Interviewer: The binder covers a surface of strands, nearby loops and part of a helix on its target, a HicB family antitoxin from a type II toxin-antitoxin system of Cytophagales.

The target sequence: MKLTATIQKSEDGWFVGQIKELPAVIEQGKSVEELKKNLSEALEFYLETQRLLFDKTHQNQFFLKEEEFAFA

The starting antibody Fv: VH: EVQLVESGGGLVQPGGSLRLSCAASGFTISRYDMHWVRQAPGKGLEWVAYINPSTGRISYADSVKGRFTISADTSKNTAYLQMNSLRAEDTAVYYCARADKFLQFAMDYWGQGTLVTVSS VL: DIQMTQSPSSLSASVGDRVTITCRASQSINDYFAWYQQKPGKAPKLLIYSATSLASGVPSRFSGSRSGTDFTLTISSLQPEDFATYYCQQYNISTNKFTFGQGTKVEIK

Backbone model:
């Protein structure tokens, strides 16, 4: 599975990128390479934050188990 | 609890200087853009500047460029606005706000503001 | 720079009215656009981000929409606590600058 980033360049030479599939994930960088690295880190942080929020809001629910779900 | 507390406002003569502080708690400023937004008495909101403390990216409104300097100290979780060559039109309440990239740079938390008065 | 022209500058309305406030950008922008509410003596509060998304804790009577360069904030049924001044705000990626509209004061009729 691949995600798609939109990339724009600002007048000050910086790049701004946003993940189409997850529009909340936006980053910036001095180069496209730095931007891609920052987007990857922001995506990981976003997913971690969402897992923590889910746990906080579902403390009183019973779950049979948790499994990692890989999507091809 | 997310809080932003501005300080350093006061009365200053034209041509003078002031340094504003925005102390943050309940979050780490390195993960956000930190903004200054001002509001002259009876007027609307005017964006002044922002800093991204982690990347060092900075932007200023044209009205303050060259006179104001925004900075951040992540070890103190505090953003600053150094205001030099102050003019009467800089008189305003100065708000600190954080902007969240996950909210597409919307400013989701604001401080209470600190008043800066530039008068003889 | 992109200019944001907010209209009307003020309006009078009654509790229960449907209220519409418009912000027009001087040129095409992306959806990096927000609406804020400000009550006298208080800091602004975020209502809408990304032009249409409701911020956490904001009542569902508030909504945002976009048609081209026209952005609209709608309050479907005005409540007593909604009498305030409303500001639009945009971020221009090209210039790396933020701009607020001049505000719309909503007053009780």

Designer: All structures here are modelled, and all binding effects are computed from them rather than measured. Numbering is sequential along each chain. Each trial is compared with the reference, the best design so far.

Interviewer: Light-chain Asn96, in CDR-L3, grazes target Asp12. Does binding survive Asn96Phe intact?

Designer: No, it is predicted to weaken. The variant cannot be placed reliably, so crowding by the ring is only a guess.

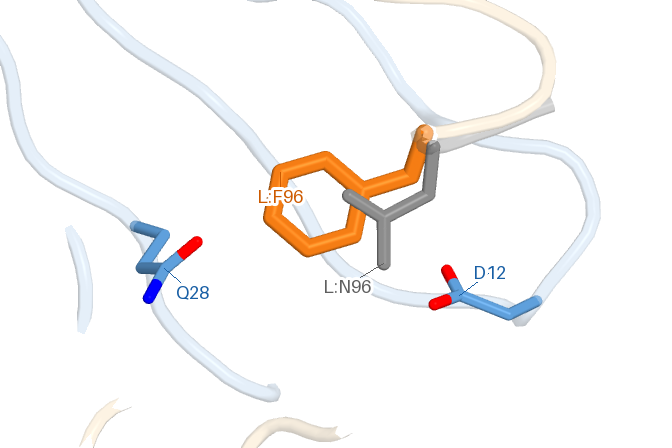
Light-chain Asn96Phe, with the old side chain gray, the new one orange, and target Asp12 and Gln28 blue. Here and below, any dashes link polar atoms that lie close in one sampled model; the description keeps to bonds found in a majority of the models.

Interviewer: Light-chain Ile93 rests against target Gln8 and Val16, with a backbone hydrogen bond to Ser10. Does Ile93Tyr impair binding?

Designer: Yes, predicted binding is impaired. The new contacts are uncertain, but this strand surface may suit a compact aliphatic group better than a long aromatic one.

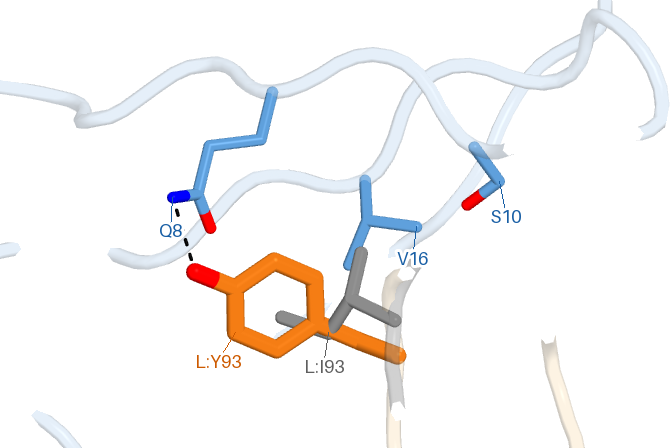
Light-chain Ile93Tyr with target Gln8, Ser10 and Val16.

Interviewer: Heavy-chain Gln104, in CDR-H3, hydrogen-bonds to the backbone of target Pro23 and touches Ile26. Would Gln104Leu be a step backward?

Designer: No, the prediction is more like standing still. Leucine keeps the Ile26 contact without the hydrogen bond, and heavy-chain Phe102 loses touch with target Val25. Added hydrophobicity may offset those losses. The reference keeps glutamine.

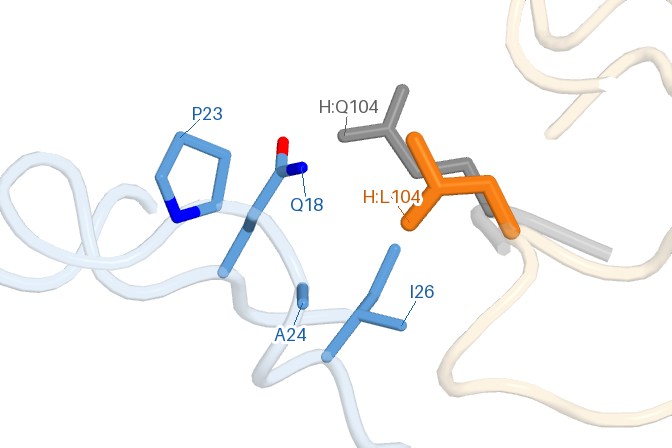
Heavy-chain Gln104Leu with target Pro23, Ala24 and Ile26.

Interviewer: Back beside target Asp12, does binding survive light-chain Asn96Leu intact?

Designer: No, modelled binding weakens, and no dependable arrangement emerges. A greasy group may be a poor neighbor for that carboxylate.

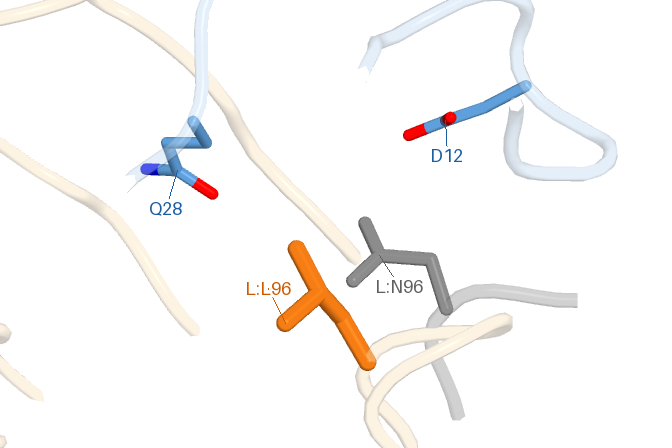
Light-chain Asn96Leu with target Asp12 and Gln28.

Interviewer: Heavy-chain Arg57, in CDR-H2, forms a salt bridge with target Asp12, hydrogen-bonds to Ser10 and Gln28, and lies against Trp14. Does Arg57Leu impair binding?

Designer: Yes, it is expected to. Leucine's placement is unclear, but it offers neither charge nor side-chain hydrogen bonds, which probably explains the loss.

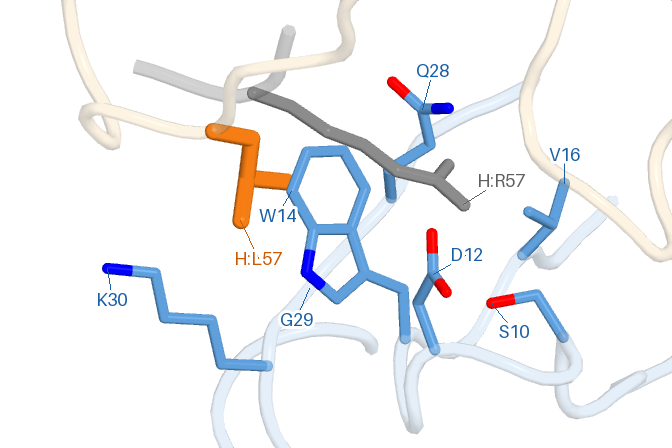
Heavy-chain Arg57Leu with target Ser10, Asp12, Trp14 and Gln28.

Interviewer: Heavy-chain Phe102 nestles among target Ala24, Val25, Phe45 and Tyr46. Would Phe102Met, together with heavy-chain Arg57Tyr, be a step backward?

Designer: Yes, computed binding worsens, with no trustworthy geometry. Losing either the arginine's charge or the phenylalanine's ring could be responsible.

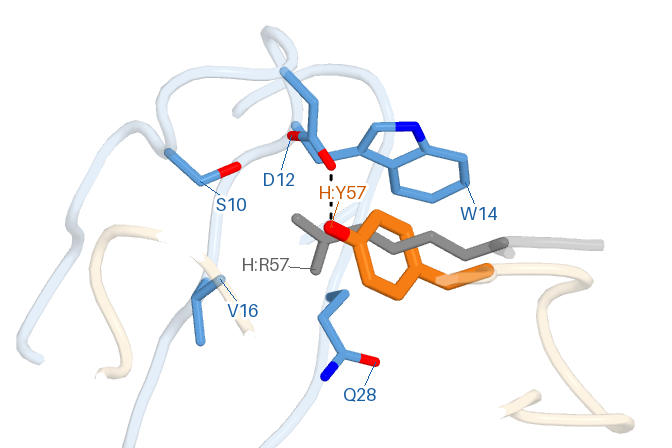
Heavy-chain Arg57Tyr with target Ser10, Asp12, Trp14 and Gln28.

Interviewer: Heavy-chain Asp33, in CDR-H1, only brushes target Gln28. Does binding survive Asp33Ala intact?

Designer: No, it weakens in the prediction, and the pose is uncertain. So faint a contact doesn't explain the result.

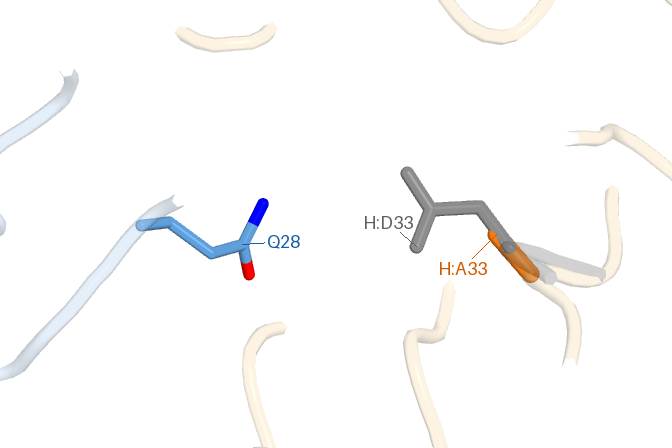
Heavy-chain Asp33Ala with target Gln28.

Interviewer: Returning to the arginine that pairs with target Asp12, does heavy-chain Arg57Ala impair binding?

Designer: Yes, predicted binding suffers, without a settled pose. Alanine is unlikely to clash, which suggests that the arginine's own interactions are being missed.

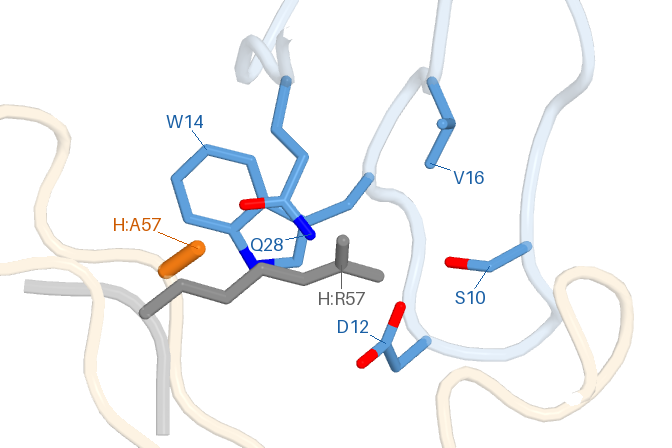
Heavy-chain Arg57Ala with target Ser10, Asp12, Trp14 and Gln28.

Interviewer: Heavy-chain Tyr50 skims target Gln28, and heavy-chain Phe105 leans on target Ile26. Would Tyr50Leu with Phe105Tyr be a step backward?

Designer: Yes, a large one by prediction, and the new contacts are unresolved. Leucine might remove support for the loops, or the added hydroxyl might be costly to bury. The trial cannot separate the two.

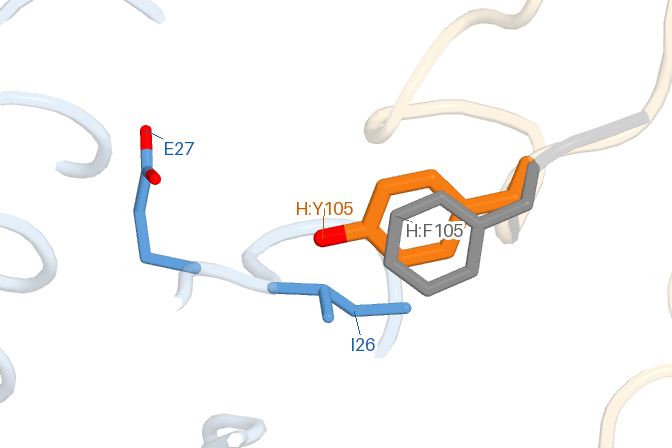
Heavy-chain Phe105Tyr, laid onto the earlier design's pose, with target Ile26 and Glu27.

Interviewer: Heavy-chain Lys101, in CDR-H3, lies against target Glu27 in a salt bridge. Does binding survive Lys101Met intact?

Designer: Yes, it is computed to stay about the same. Methionine touches target Ile26, Glu27 and Gln28, while heavy-chain Phe102 loses target Val25. Broader packing may compensate for the missing charge. The reference keeps lysine.

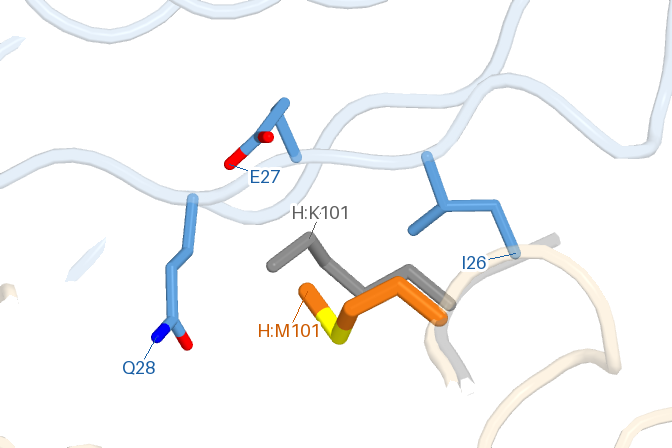
Heavy-chain Lys101Met with target Ile26, Glu27 and Gln28.

Interviewer: Heavy-chain Arg57Lys keeps the positive charge facing target Asp12. Does it impair binding?

Designer: Yes, modelled binding is impaired, and the placement is doubtful. Charge alone seems insufficient. Arginine's flat guanidinium can hydrogen-bond in several directions while lying against a ring, which lysine imitates poorly.

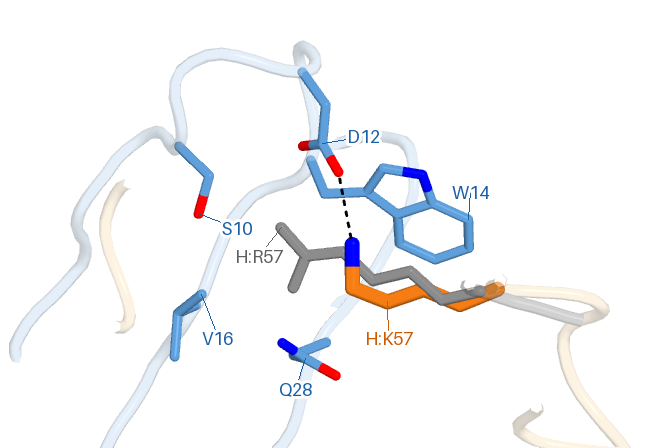
Heavy-chain Arg57Lys with target Ser10, Asp12, Trp14 and Gln28.

Interviewer: Would light-chain Asn96His, at that glancing contact with target Asp12, be a step backward?

Designer: Yes, predicted binding worsens greatly, with no reliable structure. Polar histidine loses out as phenylalanine and leucine do, so size or shape may matter more than greasiness. The contacts don't explain the steeper drop.

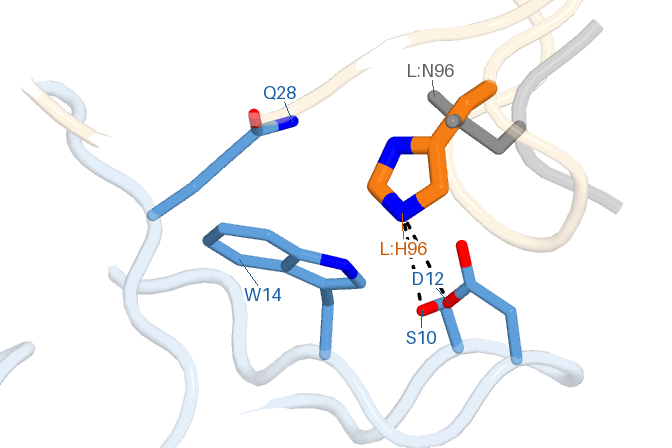
Light-chain Asn96His with target Ser10, Asp12, Trp14 and Gln28.

Interviewer: Heavy-chain Gln104 still meets target Pro23 and Ile26. Light-chain Ser94 hydrogen-bonds to target Glu11, both backbone to backbone and through a further link. Does binding survive Gln104Phe with Ser94Lys?

Designer: Yes, and it is predicted to improve, so both changes enter the reference. Phenylalanine covers target Pro23, Ala24 and Ile26. The new lysine rests against Glu11, keeping only the backbone hydrogen bond, and heavy-chain Lys101 loses its salt bridge. Covering the nonpolar patch plausibly helps, though this trial credits neither change alone.

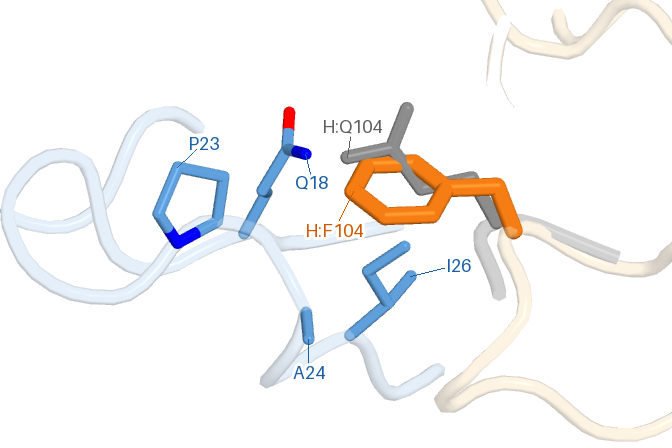
Heavy-chain Gln104Phe with target Pro23, Ala24 and Ile26.

Interviewer: With heavy-chain Phe104 now on that patch, does Phe104Asn impair binding?

Designer: Yes, severely in the prediction. Asparagine hydrogen-bonds to target Gln18 and heavy-chain Lys101 regains its salt bridge, but the patch contacts disappear. Polar links apparently cannot replace that hydrophobic cover.

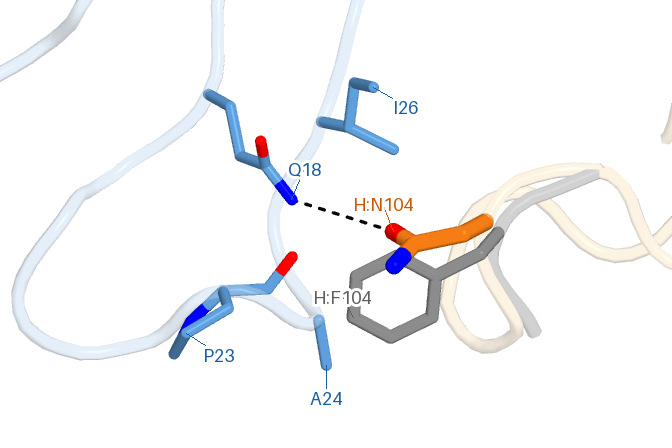
Heavy-chain Phe104Asn with target Gln18, Pro23, Ala24 and Ile26.

Interviewer: Heavy-chain Ala99, in CDR-H3, makes no lasting target contact. Would Ala99Glu be a step backward?

Designer: No, a predicted step forward, and it joins the reference. Glutamate makes no lasting contact either, but heavy-chain Lys101 recovers its salt bridge with target Glu27 and shifts its packing from Glu27 to Phe45. The effect may be indirect, through the loop's shape.

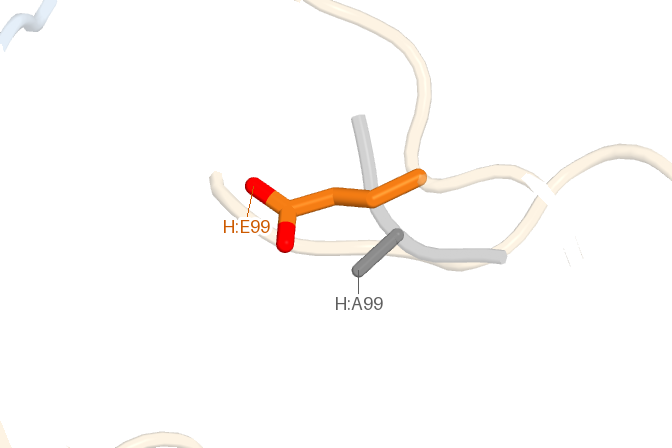
Heavy-chain Ala99Glu, with no target residue close enough to draw.

Interviewer: Light-chain Lys94 holds target Glu11 backbone to backbone. Does binding survive Lys94Asn intact?

Designer: Yes, essentially intact as modelled. That bond persists, and heavy-chain Thr55 gains a hydrogen bond to target Gln28. The backbone seems to matter more here than the side chain. Lysine stays in the reference.

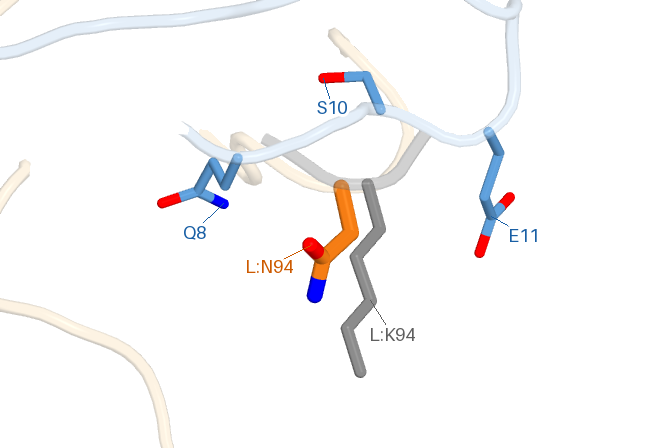
Light-chain Lys94Asn with target Gln8, Ser10 and Glu11.

Interviewer: Heavy-chain Thr55, in CDR-H2, touches target Trp14. Does Thr55Tyr impair binding?

Designer: No, it improves predicted binding and is carried forward. Tyrosine keeps Trp14, reaches target Glu27, Gln28 and Asn38, and hydrogen-bonds to Glu27. Its ring probably fills space between strands and helix, while its hydroxyl suits the polar surroundings.

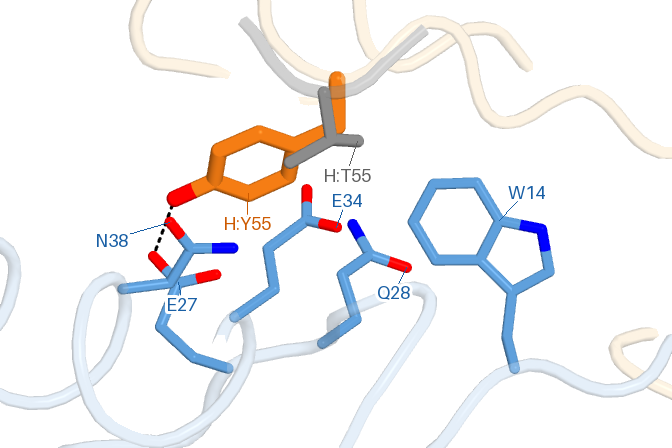
Heavy-chain Thr55Tyr with target Trp14, Glu27, Gln28 and Asn38.

Interviewer: Heavy-chain Phe104 still spans target Pro23, Ala24 and Ile26. Would Phe104Pro be a step backward?

Designer: Yes, computed binding worsens. Proline retains only Ile26. It is probably too short to cover the patch, and may also constrain the loop.

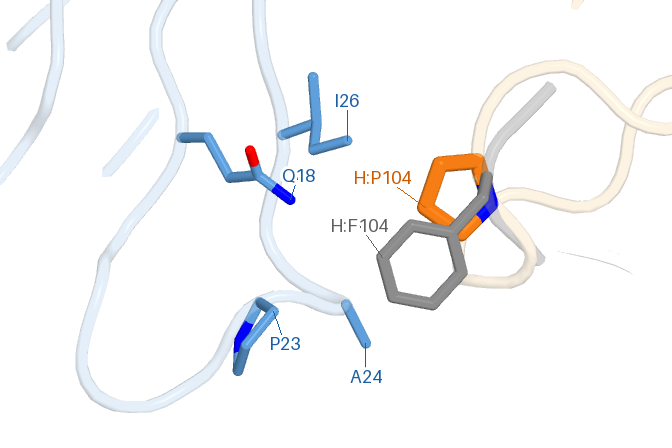
Heavy-chain Phe104Pro with target Pro23, Ala24 and Ile26.

Interviewer: Which design comes out best?

Designer: The one carrying heavy-chain Thr55Tyr, Ala99Glu and Gln104Phe with light-chain Ser94Lys. It is predicted to bind far better than the start, with moderate confidence in its interface.

Its sequence: VH: EVQLVESGGGLVQPGGSLRLSCAASGFTISRYDMHWVRQAPGKGLEWVAYINPSYGRISYADSVKGRFTISADTSKNTAYLQMNSLRAEDTAVYYCAREDKFLFFAMDYWGQGTLVTVSS VL: DIQMTQSPSSLSASVGDRVTITCRASQSINDYFAWYQQKPGKAPKLLIYSATSLASGVPSRFSGSRSGTDFTLTISSLQPEDFATYYCQQYNIKTNKFTFGQGTKVEIK

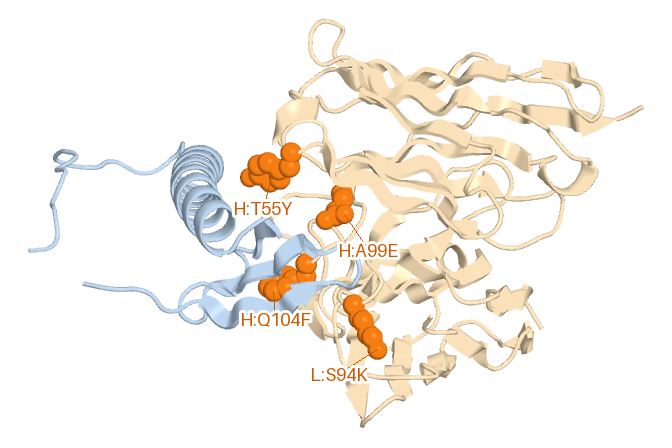
The final complex, with the target pale blue, the binder pale orange, and side chains that differ from the start as orange spheres.

Interviewer: What does this target want from a binder?

Designer: The predictions favor aromatic cover around a preserved polar network. On the heavy chain, that means phenylalanine at 104 over target Pro23, Ala24 and Ile26, tyrosine at 55 reaching from target Trp14 to Asn38, and arginine at 57 linking target Ser10, Asp12 and Gln28. Heavy-chain Glu99 is favored too, apparently indirectly. Heavy-chain Phe102 and Phe105 add nonpolar contacts, though neither is changed alone.

Light-chain 94, which bonds through its backbone, accepts lysine or asparagine, and heavy-chain 101 tolerates methionine in the starting design.

The predictions disfavor replacing heavy-chain Arg57, even with lysine, putting short side chains at heavy-chain 104, trimming heavy-chain Asp33, and enlarging light-chain Ile93 or Asn96. Even a residue that hardly meets this target can be costly to change.